Mutational analysis of a nanobody designed against a DUF1413 domain-containing protein

The target was a DUF1413 domain-containing protein: MADVNVLLTQALEEVRKINKDEIFLIKDLFKGYEWNRIPHKDRLLLGVLFIKYINDNDCVIKPIEKNTSKQQRYKKTSNNSARGIIKSNLMK

The starting nanobody, numbered sequentially rather than by an antibody scheme, was: QVQLQESGGGLVQPGGSLRLSCAASGFTRGILEMGWFRQAPGKEREFVAASFVSIGRTNYADSVKGRFTISTDNAKNTVYLQMNSLNSGDTAVYYCAASLPGNLGRRPEERFDYWGQGTQVTVSS

This is the structural model for those sequences.
């Protein structure tokens, strides 16, 4: 059984590579063969944890309307965190 | 008030070792990732190593793989950088950095919200 918290961290790391305005599914954050190895119950839990994480932490990721196959879509709204630009300037 | 405090820098002979420490305080929302960057005179700041504090997932620059080890002590909110087999190319100011949970920035320097003041490491030949 995969540790879903490890999967969540892997997903967050990969989201950092997504460009502003790109739309993605959680499965897009994994190689196809990696995704296929994840048990279905763990994919469901990962989806719940991912949306909770981005809602709880003021991320630059927004859930958007599901696709026609009922898969939850996400959009990256900035290449930077909302607060990262301000903090970087203060530390210079 | 949020602070990162580095320690452990100094002068060391080639082939020697140093261990850097960085203590974090004032992070009420937690820390996603802590890491180390370095900047040599006349060069841009470069990534060295980072760790996700909750699960210990680590990343290293190719130039330090096998020689440097990052670790964390979550009870003390402290990150360490064990530097072995040091050479003159490792001479730099080393900066500690920390990211908040919501920071999903694309470039390494944009992934970190807070920075320390730096500690000098000098490898003399």
């Amino acid at each position: 059984m995969a540790d879903v918290n490890v999967l969540l961290t892997q997903a967050l790391e990969e989201v950092r590579k997504i460009n502003k305005d790109e739309i993605f599914l959680i499965k897009d954050l994994f190689k196809g063969y990696e995704w296929n190895r994840i048990p279905h119950k763990d994919r469901l839990l990962l989806g719940v944890l991912f949306i909770k994480y981005i809602n709880d932490n003021d991320c630059v990721i927004k859930p958007i309307e599901k696709n026609t196959s009922k898969q939850q879509r996400y959009k990256k709204t900035s290449n930077n965190s909302a607060r990262g630009i301000i903090k970087s300037n203060l530390m210079k | 008030q949020v602070q990162l405090q580095e320690s452990g820098g100094g002068l060391v002979q080639p082939g020697g070792s140093l261990r850097l420490s960085c203590a974090a305080s004032g992070f009420t929302r937690g820390i996603l990732e802590m890491g180390w960057f370095r900047q040599a005179p006349g060069k841009e700041r470069e990534f060295v190593a980072a760790s996700f504090v909750s699960i210990g997932r680590t990343n290293y620059a190719d130039s330090v793989k096998g020689r440097f080890t990052i670790s964390t002590d979550n009870a003390k909110n402290t990150v360490y950088l064990q530097m072995n087999s040091l050479n003159s190319g490792d001479t730099a100011v080393y900066y500690c950095a920390a990211s908040l949970p919501g920071n999903l920035g694309r470039r390494p320097e944009e992934r970190f919200d807070y920075w320390g003041q730096g500690t000098q490491v000098t490898v003399s030949s």

All structures and binding effects described here were predicted by computation, not measured.

The G102H mutation was predicted to reduce binding relative to the starting design. Gly102, in the binder's CDR3, had only grazed target Asn57, Cys59 and Ser81. With the larger histidine there, the complex could not be modelled reliably, so no new contacts were available to explain the loss. The starting design remained the current lead.

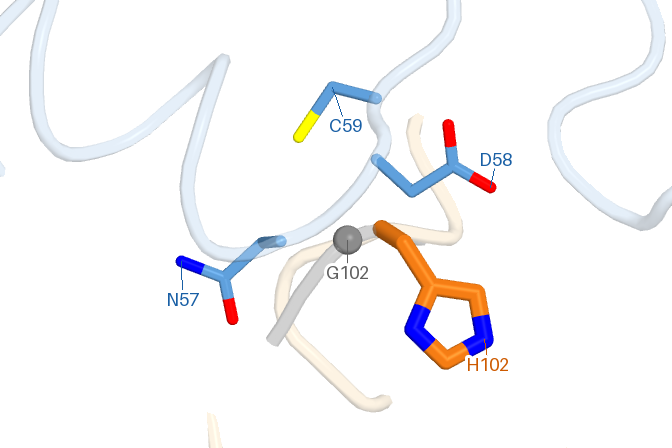
G102H beside target Asn57, Asp58 and Cys59, with the old residue in gray, the new side chain in orange and target residues in blue. Each close-up shows one of several predicted models, with close polar atoms joined by dashes; only those that persist from model to model count as bonds in the text.

Once F52S+I55E+Y114W was introduced, the nanobody became a weaker predicted binder. Its CDR2 residues Phe52 and Ile55 had rested against target Thr9, with Phe52 also covering target Glu13, while CDR3 Tyr114 had skimmed target Met91. No dependable binding mode emerged. Exchanging two hydrophobic side chains for a small polar one and an acid may have removed useful packing, but no mutation was isolated.

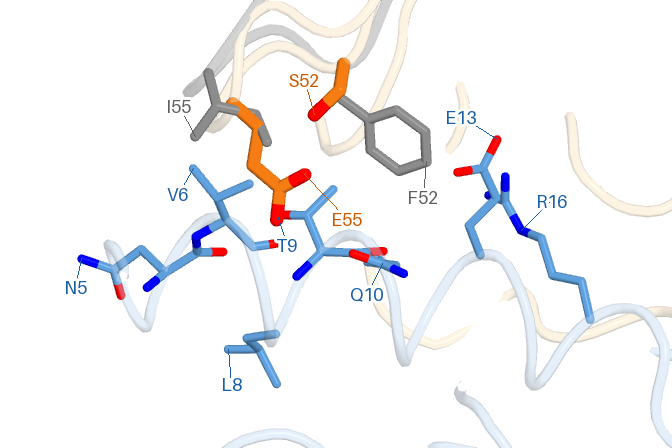
I55E and F52S, overlaid on the earlier design's pose, near target Asn5, Val6, Thr9, Glu13 and Arg16.

The L104I mutant looked like a step backward in the predictions. CDR3 Leu104 had nestled among target Leu12, Arg16 and Cys59 and made a backbone hydrogen bond to target Lys76. The mutant could not be placed with confidence. Isoleucine is similarly hydrophobic but branches closer to the backbone, suggesting that this site was sensitive to shape.

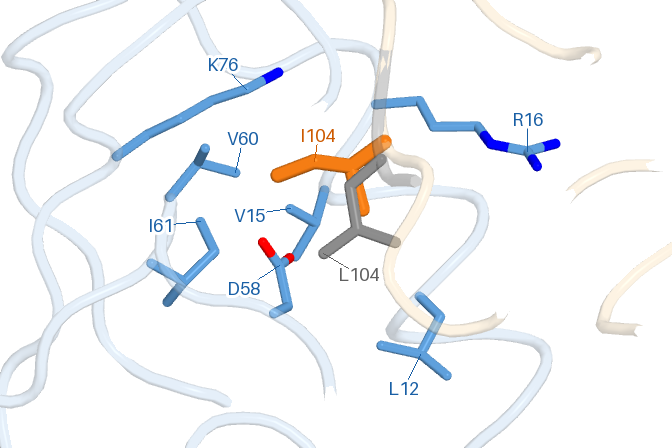
L104I among target Leu12, Val15, Arg16, Ile61 and Lys76.

For R29H+N59H+E110K, the prediction was reduced binding. CDR2 Asn59 had hydrogen-bonded to target Glu13, whereas CDR1 Arg29 had only brushed target Asp56, Asn57 and Asp58, and CDR3 Glu110 had brushed target Asn79. Disruption of the hydrogen bond was a plausible cause, but without a reliable model it could not be separated from the charge changes.

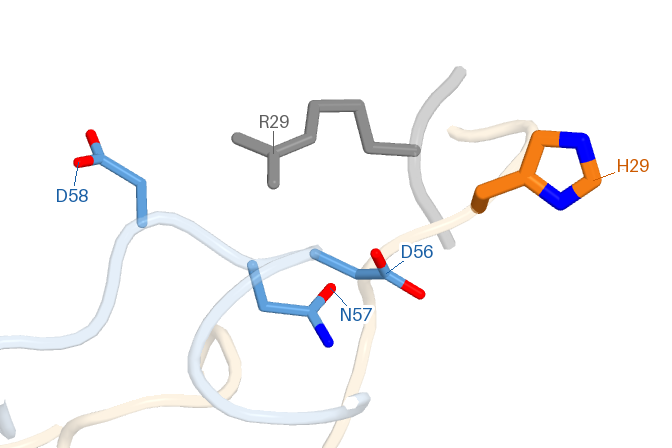
R29H, overlaid on the earlier design's pose, near target Asp56, Asn57 and Asp58.

With R29K+F52Y+G102H in place, the nanobody became a tighter predicted binder, and this mutant became the current lead. Binder Tyr52 kept the ring's packing against target Thr9 and Glu13 and added a hydrogen bond to target Arg16. Binder His102 lay against target Asn57, and Lys29 made no persistent contact. The tyrosine hydroxyl offered an attractive explanation, though it was not tested alone. G102H had been unfavorable by itself, so its cost was apparently offset or altered by its partners.

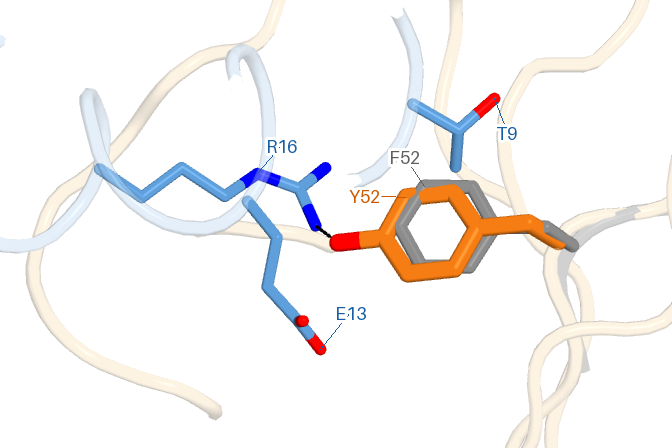
F52Y beside target Thr9, Glu13 and Arg16.

The Y52L+N103H+D113A mutant looked like a large step backward in predicted binding. Leucine could supply neither the ring nor the hydroxyl of binder Tyr52. In CDR3, Asn103 had made a backbone hydrogen bond to target Arg16, and Asp113 had lightly touched target Ile85, Ile86 and Ser88. The mutant complex was too uncertain to show which change mattered most.

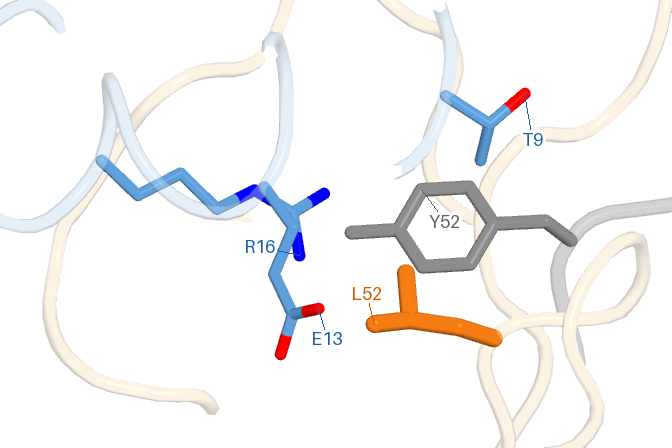
Y52L beside target Thr9, Glu13 and Arg16.

N59F+L104F+R111Q was predicted to reduce binding sharply, and it yielded no trustworthy pose. Phenylalanine at binder position 59 lacked the amide suited to target Glu13, and at position 104 it may have been too bulky for the leucine site. CDR3 Arg111 had lain against target Arg16 despite their like charges, but any relief from neutralizing it did not rescue the combination.

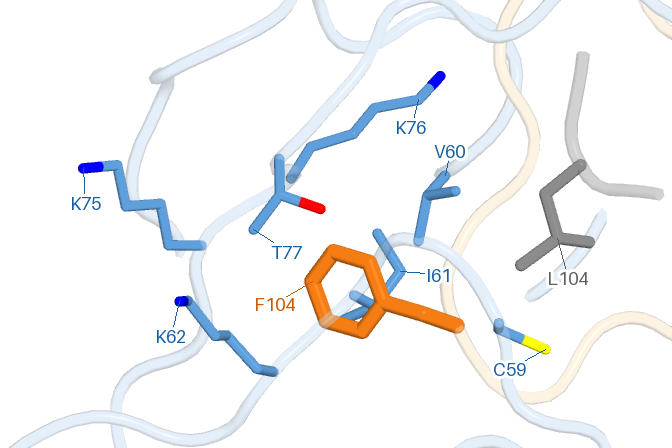
L104F, overlaid on the earlier design's pose, near target Cys59, Val60, Ile61 and Lys76.

Once Y52F+S54P+L104T was introduced, predicted binding became much weaker, with no well-defined complex. The binder lost the Tyr52 hydroxyl, and Leu104 gave way to a smaller, more polar side chain that probably suited its hydrophobic neighbors less well. CDR2 Ser54 had scarcely reached target Thr9, although proline could have distorted that loop.

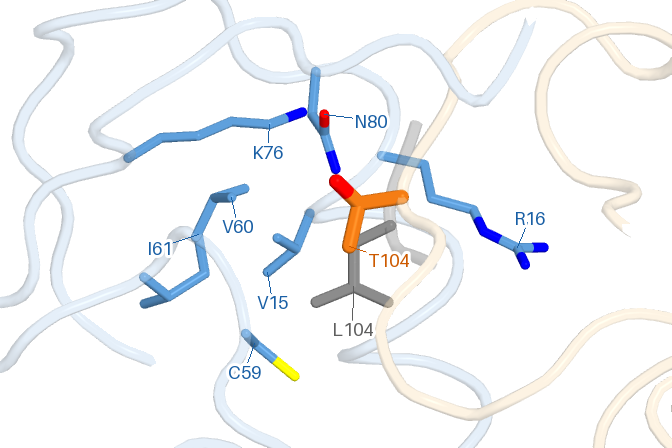
L104T, overlaid on the earlier design's pose, near target Val15, Arg16, Cys59 and Ile61.

The I55T+R106Y mutant looked like an improvement in the predictions and became the current lead. Binder Thr55 preserved the isoleucine's contacts with target Asn5, Val6 and Thr9 while adding a hydrogen bond to Thr9. In CDR3, Arg106 had hydrogen-bonded to target Asn19, and Tyr106 instead lay against target Arg16 and Lys17. A neutral ring may have suited this basic patch better than another positive charge, though either mutation could have contributed.

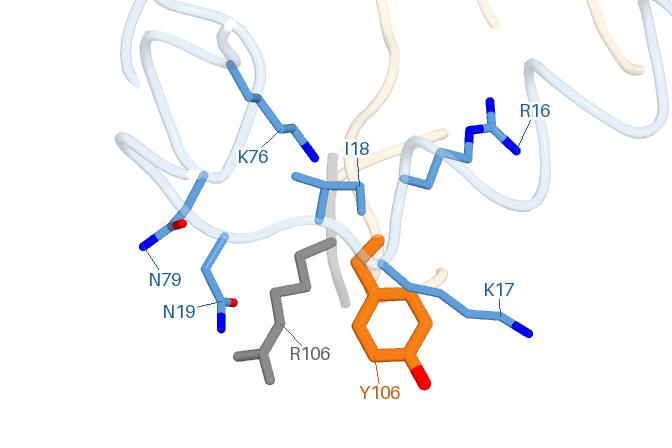
R106Y near target Arg16, Lys17, Asn19 and Asn79.

For L32F, the prediction was reduced binding. CDR1 Leu32 had made only glancing contact with target Leu12, Arg16 and Tyr53, and phenylalanine packed more fully against the first two. However, binder Tyr52 and Arg57 lost their packing against target Thr9 and Gln10, respectively, and binder Asn59 lost its hydrogen bond to target Glu13. The larger ring seemed to gain local contact at the expense of CDR2.

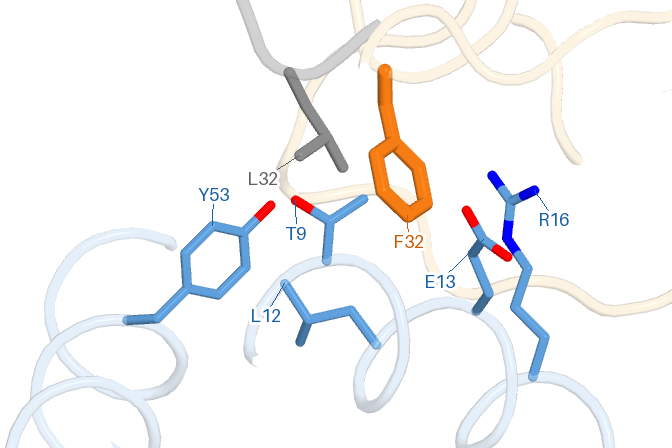
L32F near target Thr9, Leu12, Glu13, Arg16 and Tyr53.

Once G105S was introduced, the nanobody became a much tighter predicted binder, and the mutation was carried forward. CDR3 Gly105 had made a backbone hydrogen bond to target Arg16, whereas serine bonded to the backbone of target Ser81. Binder His102 also gained packing against Ser81 and a hydrogen bond to its backbone. Binder Ser99 gained a bond to target Arg16, although Tyr106 no longer lay against that arginine. One small polar side chain thus appeared to organize a wider CDR3 network.

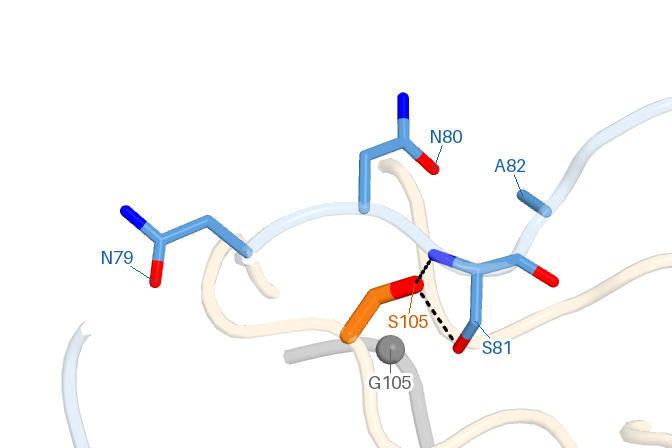
G105S beside target Asn79, Asn80, Ser81 and Ala82.

The Y52L+Y106R+D113A mutant looked like a major setback for predicted binding. In the current lead, binder Tyr106 had rested against target Lys17, Asn19 and Asn79, with a main-chain hydrogen bond to the backbone of Asn79, while binder Asp113 had grazed target Ala82, Ile85 and Ile86. Removing the rings at positions 52 and 106 plausibly cost packing, but no reliable pose was obtained to confirm this.

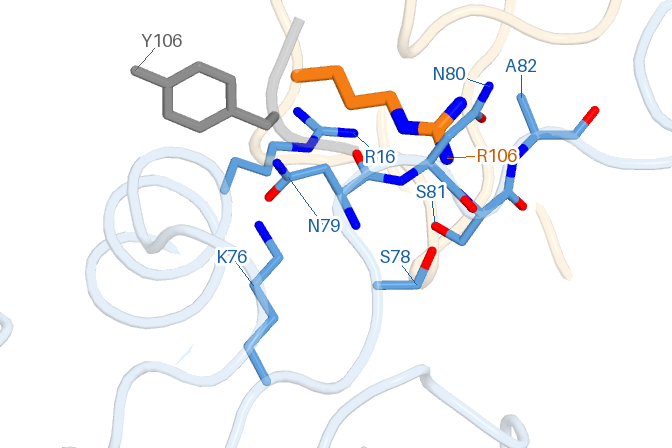
Y106R, overlaid on the earlier design's pose, near target Arg16, Lys76, Asn79 and Ser81.

T55I+D113A was predicted to reduce binding greatly. Binder Ile55 still touched target Val6 and Thr9 but lost the hydrogen bond to Thr9 and the contact with Asn5, while Ala113 only skimmed target Ile86. The nanobody shifted, and its Pro101 and Tyr106 gained packing against target Tyr53 and Arg16, respectively. In exchange, binder Arg57 left target Thr9, and the bonds from binder Ser99 to target Arg16 and from binder His102 to target Ser81 disappeared.

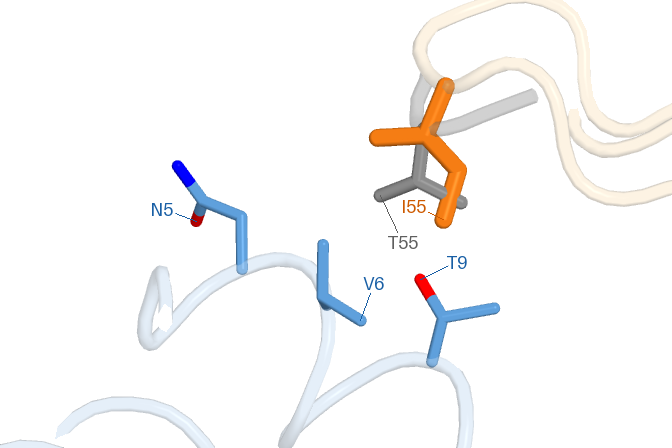
T55I in the double mutant, beside target Asn5, Val6 and Thr9.

With T55I alone, the nanobody became a weaker predicted binder than the current lead. Position 55 lost the same contacts, and the Ser99 and His102 hydrogen bonds again vanished. Binder Tyr106 traded packing against target Asn19 for Arg16, and binder Ser105 gained contact with target Asn80. This result supported a role for the threonine hydroxyl. The larger loss in the double mutant implied that Asp113 also mattered in that background, although its marginal contacts did not explain why.

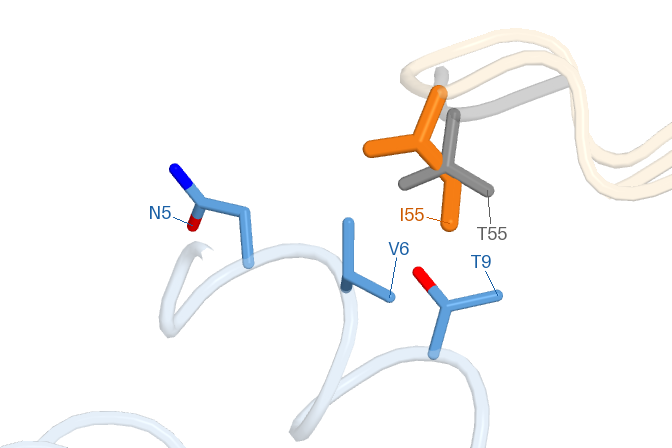
T55I alone, beside target Asn5, Val6 and Thr9.

The Y52F+F112V mutant looked like a large step backward in the predictions and had no dependable binding mode. Phenylalanine at binder position 52 lacked the hydroxyl for bonding to target Arg16. CDR3 Phe112 had made no lasting target contact, so any effect of valine was probably indirect, perhaps through the shape of the loop.

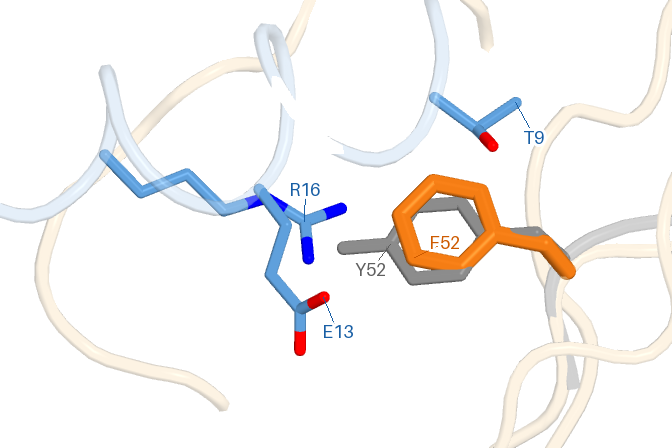
Y52F beside target Thr9, Glu13 and Arg16.

For S105A+E110Q+D113Q, the prediction was strongly reduced binding. Binder Ala105 lost the serine's bond to target Ser81, instead touching target Asn80 and making a backbone hydrogen bond to target Arg16, as glycine had. Binder Gln110 kept the glutamate's hydrogen bond to Asn80 but not its packing, and Gln113 only brushed target Ile85. The pose moved, and although binder Tyr106 regained contact with Arg16, Ser99 lost its bond to that residue and His102 disengaged from Ser81. This fitted an organizing role for the Ser105 hydroxyl, but the removal of two acidic groups could also have contributed.

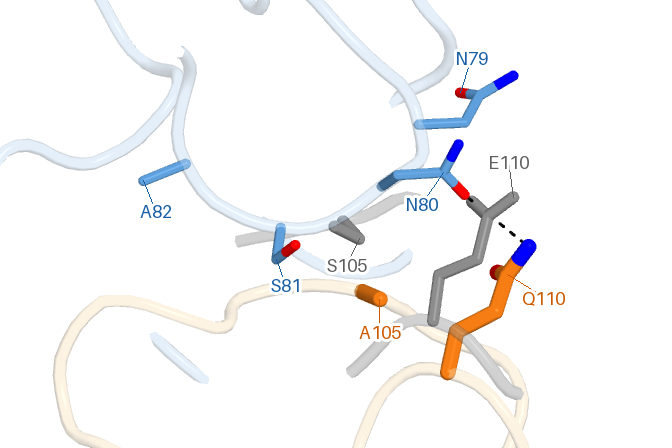
S105A and E110Q beside target Asn79, Asn80, Ser81 and Ala82.

The best design overall carried R29K+F52Y+I55T+G102H+G105S+R106Y. It was predicted to bind far better than the starting nanobody, with moderate confidence in the modelled interface. Its sequence was: QVQLQESGGGLVQPGGSLRLSCAASGFTKGILEMGWFRQAPGKEREFVAASYVSTGRTNYADSVKGRFTISTDNAKNTVYLQMNSLNSGDTAVYYCAASLPHNLSYRPEERFDYWGQGTQVTVSS

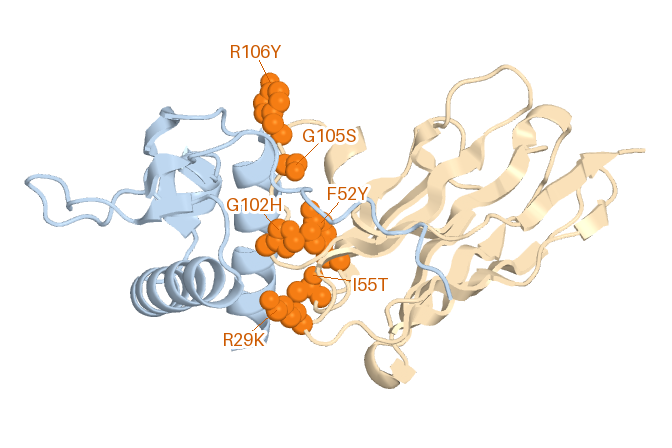
The final complex, with the target in pale blue, the binder in pale orange and side chains that differ from the start as orange spheres.

Overall, the predictions favored a binder that combined packing with hydrogen bonds along the target helix from Asn5 to Lys17. In the binder, this meant tyrosine at 52, threonine at 55, acidic Glu33 opposite target Arg16, and basic Arg57 with polar Asn59 opposite target Glu13. In CDR3, they favored leucine at 104 against target Leu12, Val15, Arg16 and Cys59, and serine at 105 bonded to the target Ser81 backbone, supported by binder Ser99, His102 and Tyr106. Single mutations gave the clearest evidence for Thr55, Leu104 and Ser105. The predictions argued against extra bulk at binder position 32, reshaping Leu104 and, on evidence from combined mutations only, removing the Tyr52 hydroxyl or replacing Asp113.